User: The target is a low-complexity protein from Cyanophyceae, possibly just one domain of it: MAMNKKQLLRSYATGERKFVGIKLSEFDLYGINLCGADLSDIKLEEFDLARAILRGVILRNAKLTDSCLDSADLTGADFRGANLRWSSFNCANLTEADLREATFESNSFYKASLIGANLQGVNLRDANLQEANLSGANLEGAILTKVTFDNTIMPDGSIRTEND

The starting minibinder is: DIEDDLREALNDLQSQLEESENKEVANEHVDELEQIKSEFKEAEEEDYAELHMRAFKLERRFLKKLAE

Structure prediction before any mutation:
């Protein structure tokens, strides 16, 4: 049984934070505020989450393929195990997000903040990191093949402008 | 605010198509972009979310095609 956006927001307003594995009937979550919600195992393929306010949200093993998270506030979000293939994070705030074990393909982080993000061991092949800020991020073991760097702030604070 | 995001998305995609070195692939996507822009011109607030997602999907298809 799918929950609609109105039902979700009503539950959230009452203090409910546990929305594990729910299915939503509507793709349009633009600007939604679900800070601190547990959205583990949620299916959000092809959803519009632009400008969503999702600080501290738990998205473990969430399915977010082909979704728009542009300009979303994902500060401290837990993405461990999430499927993020073909999703966009342009201008998103992923400060201190945990992205270990997440799956990426053709992702854009153009102008995203990844300050302090944990990207240990992730495969970022072909990702766009133009103008992204990775200060303090953990890239240990990450695959950066064919990543686009242009005015990208690297984990040590240096600026990298060379592609690949 | 979604109206401004949609306008910016359409402008960015227009620029990507015009600046692409792969004119064949870029030209395959121009008609759909113009259709979305035409619908935006007459759209109401309730239509913007659909148009915003259509613009996003168009950009994704273009970029996936370029990667081939």
């Amino acid at each position: 049984m799918a929950m609609n956006k109105k039902q979700l927001l009503r539950s959230y307003a009452t203090g409910e934070r546990k929305f594990v594995g729910i299915k939503l009937s509507e793709f349009d979550l633009y600007g939604i505020n679900l800070c601190g919600a547990d959205l583990s195992d949620i299916k959000l393929e092809e959803f519009d989450l632009a400008r969503a306010i999702l600080r501290g949200v738990i998205l473990r093993n969430a399915k977010l393929t082909d979704s728009c998270l542009d300009s979303a506030d994902l500060t401290g979000a837990d993405f461990r195990g999430a499927n993020l293939r073909w999703s966009s994070f342009n201008c998103a705030n992923l400060t201190e997000a945990d992205l270990r074990e997440a799956t990426f393909e053709s992702n854009s982080f153009y102008k995203a903040s990844l300050i302090g993000a944990n990207l240990q061991g992730v495969n970022l092949r072909d990702a766009n990191l133009q103008e992204a800020n990775l200060s303090g991020a953990n890239l240990e073991g990450a695959i950066l093949t064919k990543v686009t760097f242009d005015n990208t702030i690297m984990p040590d604070g240096s600026i990298r402008t060379e592609n690949d | 605010d979604i109206e401004d995001d949609l306008r910016e998305a359409l402008n960015d995609l227009q620029s990507q198509l015009e600046e692409s070195e792969n004119k064949e692939v870029a030209n395959e996507h121009v008609d759909e972009l113009e259709q979305i822009k035409s619908e935006f011109k007459e759209a109401e607030e309730e239509d913007y979310a659909e148009l915003h997602m259509r613009a996003f999907k168009l950009e994704r298809r273009f970029l996936k095609k370029l990667a081939e």

How does it sit on the target?

Expert: It lies across a patch of target loops. Near the binder's N-terminus, D1 and I2 make backbone hydrogen bonds to target Y30, while D5 hydrogen-bonds to Y30 and forms a salt bridge with target R51. Binder helix 3 supplies the rest through H52, M53, F56 and K64. All structures and binding outcomes here are computed predictions, not measurements.

User: What happens with D5E and K57V together?

Expert: Binder D5 holds target Y30 and R51, while K57, on helix 3, only grazes target E46. The modelled interface deteriorates sharply. The mutant has no reliable placement on the target, so neither the longer acid nor the lost lysine can be singled out.

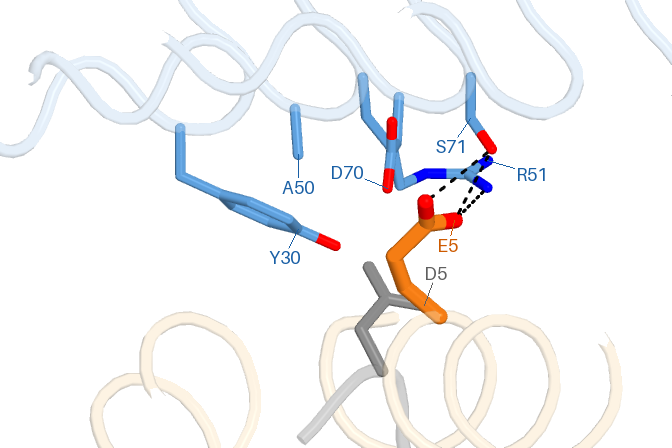
D5E near target Y30 and R51, with the old side chain gray, the new one orange and target residues blue. Dashes in these pictures mark polar contacts in a single prediction; the text goes by what most predictions agree on, which may be fewer bonds.

User: What about D1S, H52Y and M53I?

Expert: Binder D1 bonds to target Y30 through the backbone, H52 hydrogen-bonds to target D48, and M53 rests against target F27, F47 and D48. Predicted binding is greatly reduced, with no dependable pose. A bulkier ring and a branched side chain may fit poorly around D48, though the swaps cannot be separated.

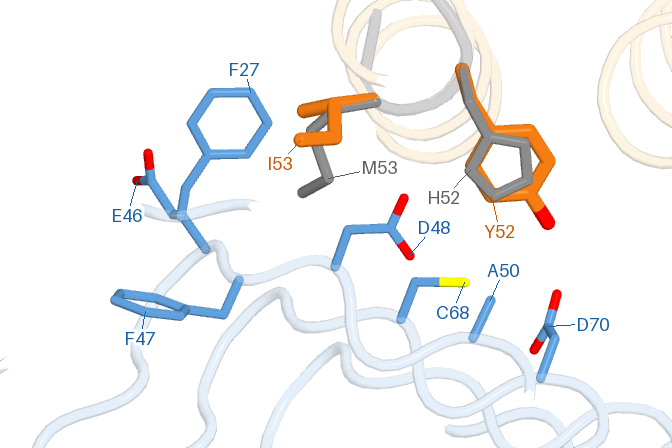
H52Y and M53I laid onto the earlier design's pose, near target F27, F47 and D48.

User: And D5E paired with E50I?

Expert: Binder D5 engages target Y30 and R51, whereas E50, on helix 3, has no lasting contact. The pair is computed to be unfavorable, and the binder's position is uncertain. D5E is the likelier cause, since it alters an existing contact.

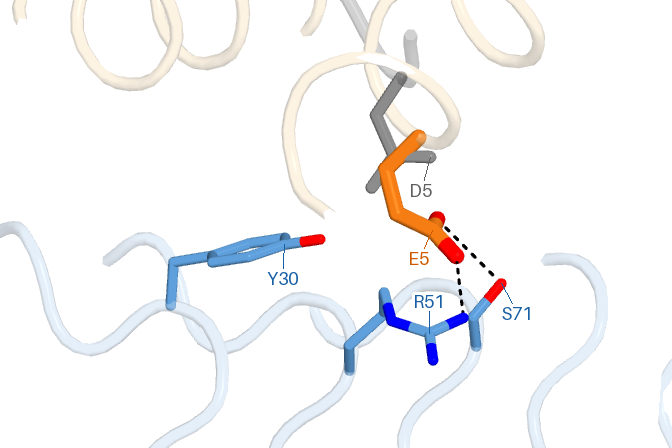
D5E beside target Y30, R51 and S71.

User: How do D5N and R60I fare?

Expert: Binder D5 pairs its charge with target R51, and R60, on helix 3, brushes target W86 and S106. The mutant is predicted to be strongly deleterious, and no clear pose emerges. Asparagine keeps aspartate's size but cannot form a salt bridge, which may matter, as may losing the arginine.

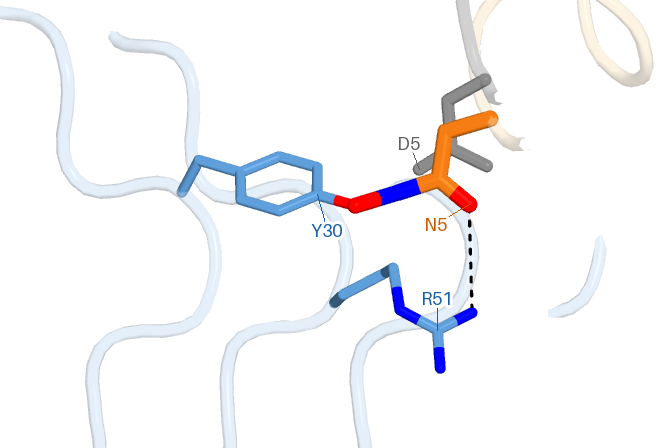
D5N beside target Y30 and R51.

User: What do D1T, D5Q and F56W do?

Expert: Binder D1 and D5 both contact target Y30, and F56 nestles against target D66, S67, C68 and S88. The modelled interface deteriorates severely, leaving no trustworthy placement. Glutamine removes the charge facing target R51, and tryptophan may crowd the site of F56. Either could contribute.

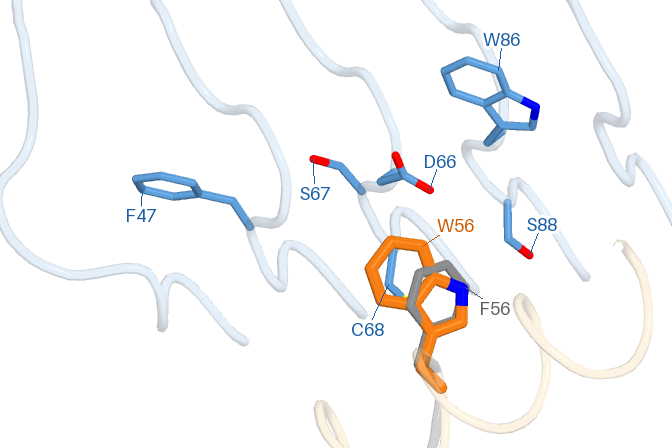
F56W laid onto the earlier design's pose, near target D66, S67, C68 and S88.

User: What about A67K alone?

Expert: Binder A67, at the end of helix 3, makes no persistent contact. Predicted binding is greatly improved, and this becomes the best design so far. The lysine lies against target W86, hydrogen-bonds to S106 and forms a salt bridge with D126. It apparently reaches a patch that alanine cannot, offering a hydrocarbon stem to the aromatic ring and a positive tip to the acid.

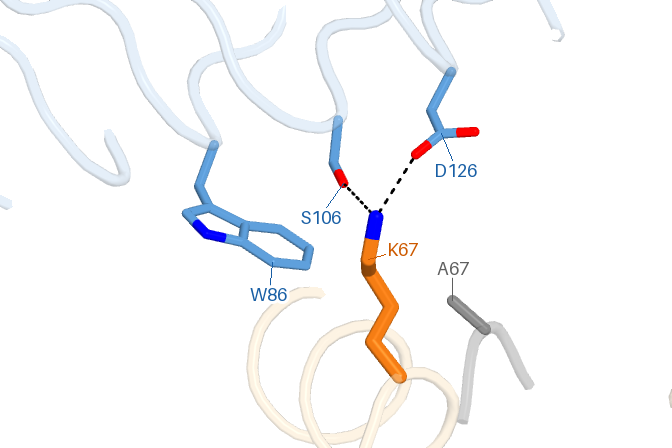
A67K with target W86, S106 and D126.

User: With K67 in place, what do E3K, S15A and E50V do?

Expert: Binder E3 and S15, on helix 1, and E50, on helix 3, all lack stable target contacts. Together the swaps are predicted to be beneficial, and all three join the best design so far. V50 now touches target F27, while K3 and A15 stay clear. The nonpolar contact may help, as may shedding negative charge against an acidic site, but no swap is tested alone.

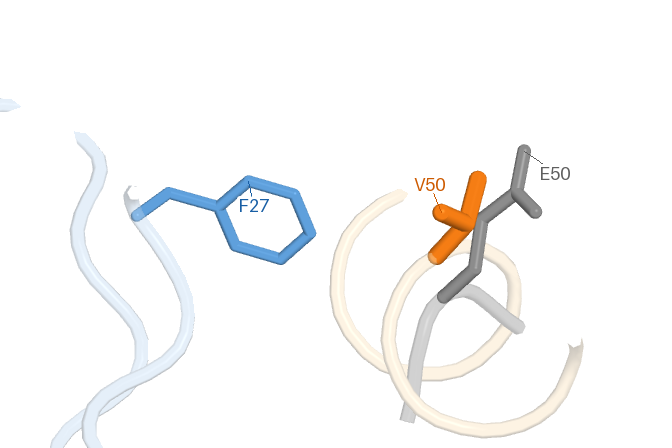
E50V beside target F27.

User: How about D5H with K64A?

Expert: Binder D5 bridges to target R51, while K64 bridges to target D66 and leans on W86. The combination is computed to be highly unfavorable, with no settled pose. Both swaps remove a charged partner, plausibly loosening the two ends of the interface at once.

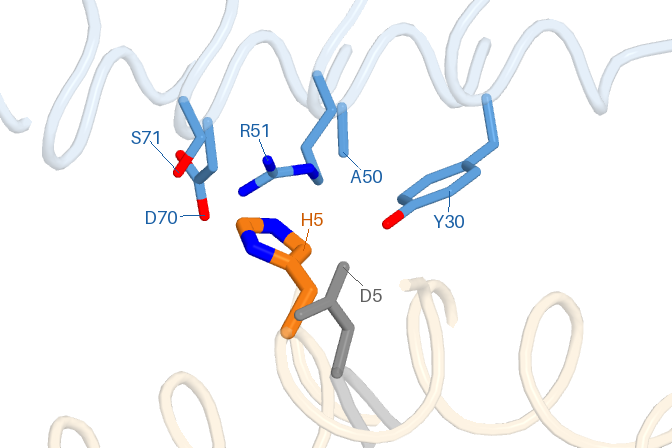
D5H near target Y30, A50 and R51.

User: What happens with D1K and K57R?

Expert: Binder D1 has its backbone bond to target Y30, and in the best design so far K57 both lies against target E46 and forms a salt bridge with it. Predicted binding is much reduced. K1 keeps the backbone bond and R57 keeps the bridge, but the packing against E46 goes, as does binder K67's contact with target W86. Helix 3 may shift, though these contacts do not reveal which swap is responsible.

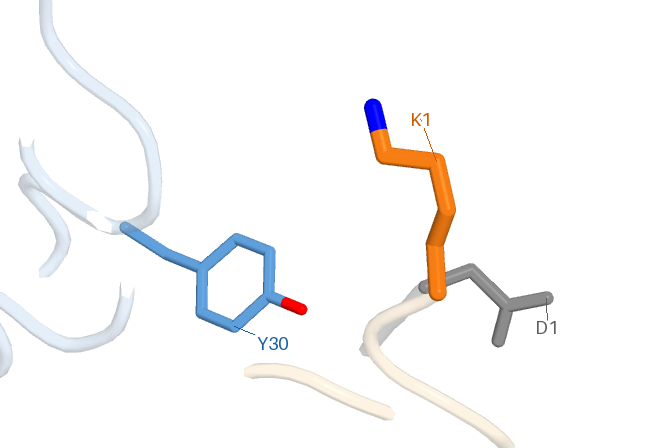
D1K beside target Y30.

User: And F56Y with K64P?

Expert: Binder F56 sits against target D66, S67, C68 and S88, and K64 engages target D66 and W86. This mutant is predicted to be very deleterious and has no reliable pose. Proline removes the charge and tends to break helices, so the result says little about tyrosine's added hydroxyl.

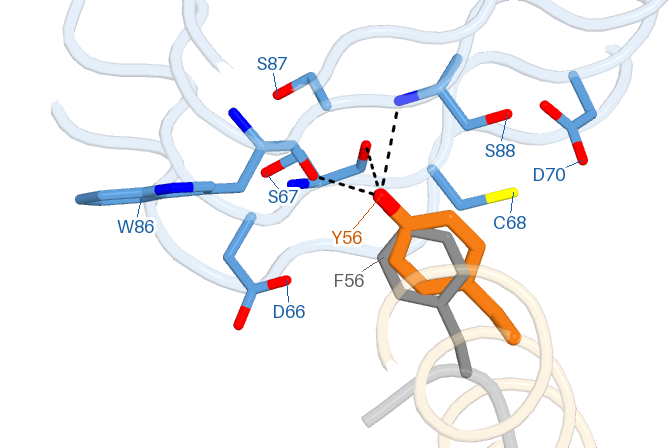
F56Y near target D66, S67, C68 and S88.

User: What does M53F do by itself?

Expert: Binder M53 fits against target F27, E46, F47 and D48. The modelled interface deteriorates considerably. Phenylalanine keeps F27 and D48, adds D28 and a backbone hydrogen bond to D48, but leaves E46 and F47. Elsewhere, binder H52 gains target Y30 and R60 bridges to target D66, while F56 loses target S88 and K67 loses target W86 and a salt bridge to E105. The rigid ring probably reseats the helix, costing more than the new contacts repay.

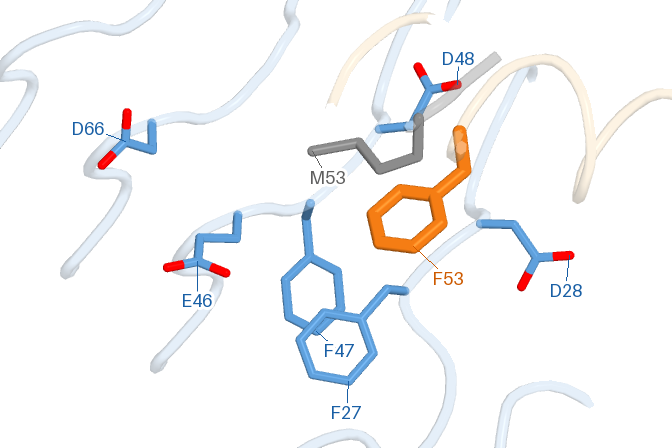
M53F among target F27, D28, E46, F47 and D48.

User: What about D5E on its own?

Expert: Binder D5 hydrogen-bonds to target Y30, rests against its ring and bridges to R51. Predicted binding is sharply reduced. Glutamate preserves all of these contacts, yet binder I2 loses its backbone bond to Y30, and K67 loses target E105 and S106. One extra methylene seems to displace the binder. With every mutant at this position faring poorly, aspartate's short reach appears important, and probably its charge too.

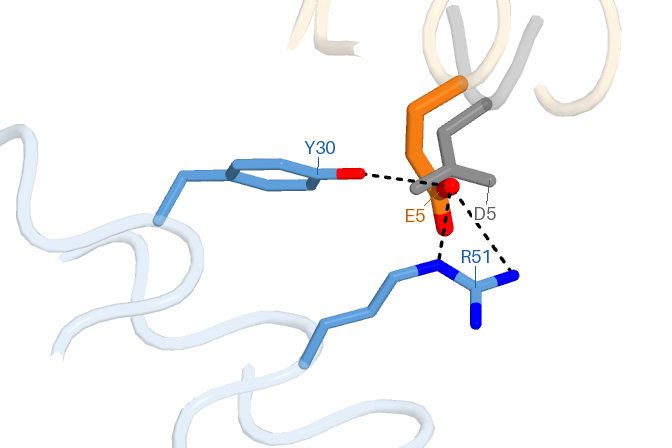
D5E with target Y30 and R51.

User: How do L6V and K41A turn out?

Expert: Binder L6, on helix 1, and K41, on helix 2, have no regular contact with the target. The modelled interface improves, and both swaps enter the best design so far. Neither new residue engages the target, so contacts do not explain the gain. A subtle change in how the binder's helices pack is possible.

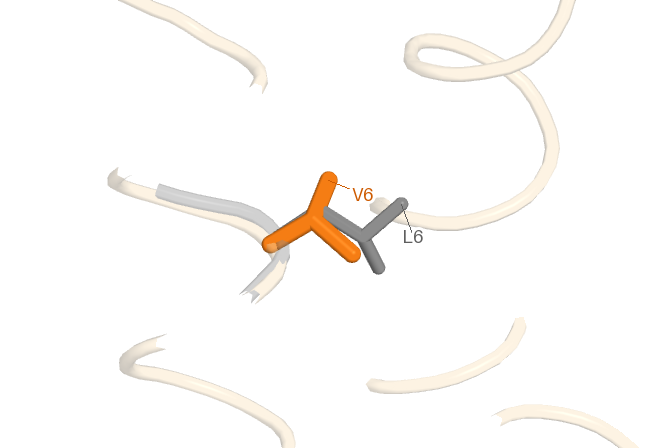
L6V, with no target residue close enough to be drawn.

User: What about F56L?

Expert: Binder F56 covers target D66, S67, C68 and S88. The swap is computed to be strongly unfavorable, and the binder no longer finds a convincing position. Leucine is hydrophobic too, but smaller and not flat. Since the tryptophan and tyrosine mutants also fare badly, albeit alongside other swaps, the site probably suits phenylalanine's particular shape.

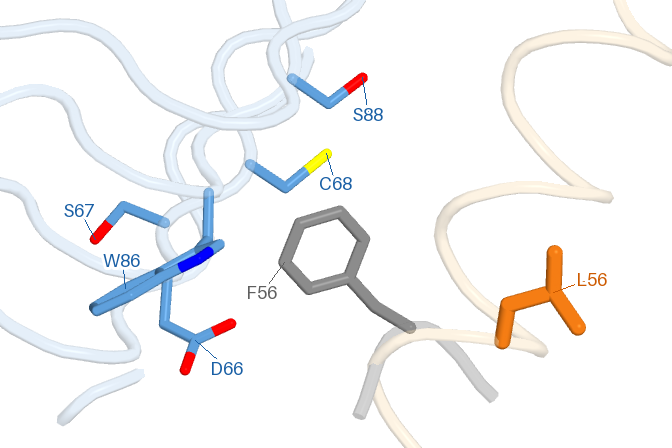
F56L near target D66, S67, C68 and S88.

User: And F56L combined with K57A and L63F?

Expert: Besides F56's contacts, binder K57 bridges to target E46, and L63, on helix 3, skims target W86. Predicted binding is again greatly reduced, without a dependable pose. F56L alone produces a similar loss, so the other two swaps cannot be judged, except that they do not compensate for it.

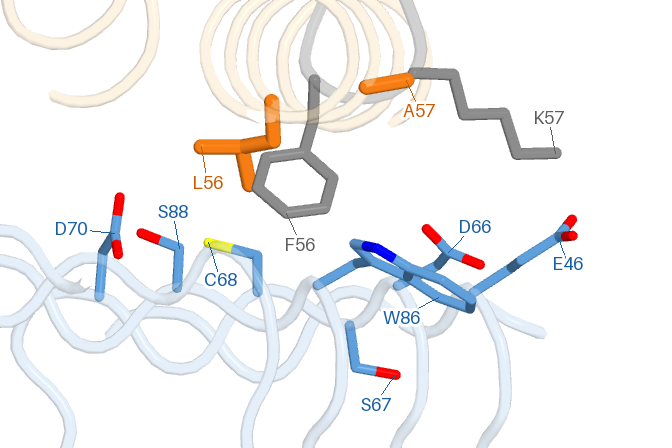
F56L and K57A near target E46, D66, C68 and S88.

User: What does L63I do?

Expert: Binder L63 makes only glancing contact with target W86. The swap is predicted to be deleterious. Isoleucine touches W86 just as lightly, but binder R60 loses its contact with that ring. Branching close to the backbone suits helices less well and may disturb the neighboring side chains.

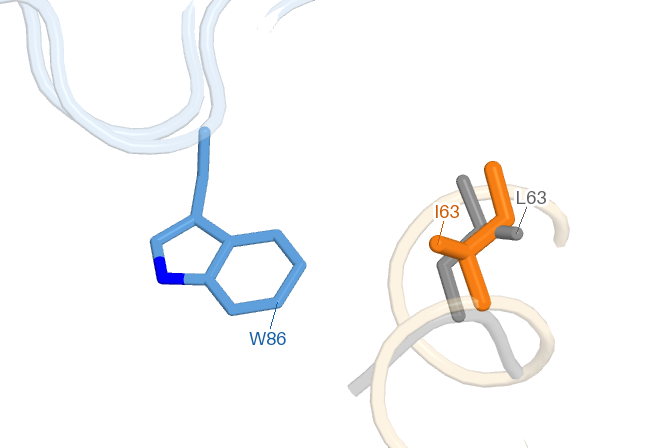
L63I beside target W86.

User: How does H52R fare?

Expert: Binder H52 hydrogen-bonds to target D48. The modelled interface deteriorates markedly. Arginine forms a salt bridge with D48 and reaches target Y30, but binder I2 loses its backbone bond to Y30. The longer side chain may intrude where the N-terminus docks, outweighing the new charge pair.

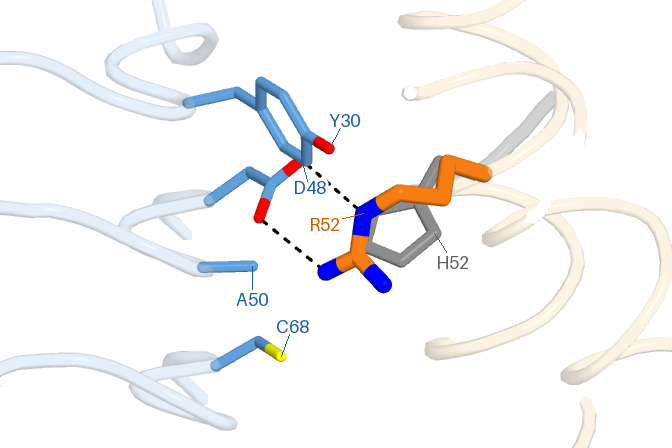
H52R near target Y30, D48, A50 and C68.

User: Which design comes out best overall?

Expert: The one carrying E3K, L6V, S15A, K41A, E50V and A67K: DIKDDVREALNDLQAQLEESENKEVANEHVDELEQIKSEFAEAEEEDYAVLHMRAFKLERRFLKKLKE

Its predicted binding is greatly improved over the start, and its interface is modelled with confidence. Of these swaps, only K67 keeps steady target contacts in this structure, with W86 and D126.

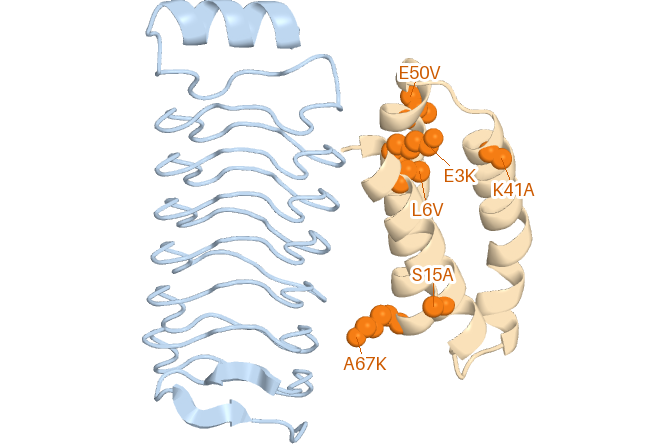
The final complex, with the target pale blue, the binder pale orange and side chains that differ from the start as orange spheres.

User: So what does this target want from a binder?

Expert: The predictions favor a helix laid along its loops, with helix 1 holding one end. There, binder I2 keeps a backbone bond to target Y30, and a short acid, D5, engages Y30 and R51.

In the middle, they favor a compact hydrogen-bonding H52 at target D48, a flexible M53 against target F27, E46, F47 and D48, and a flat F56 over target D66, S67, C68 and S88. Binder A49 also touches target D28.

Long, positive side chains suit the remaining surface. Binder K57, K64 and K67 pair with target E46, D66 and D126 respectively, while R60, K64 and K67 lie against target W86. The lysine at 67 has the clearest support, since it gives a large predicted gain on its own.

The predictions argue against lengthening or neutralizing binder D5, enlarging H52, making M53 aromatic, replacing F56, or putting isoleucine at 63. Even a conservative swap or an added salt bridge can be computed as unfavorable when it comes with lost contacts at target Y30 or W86.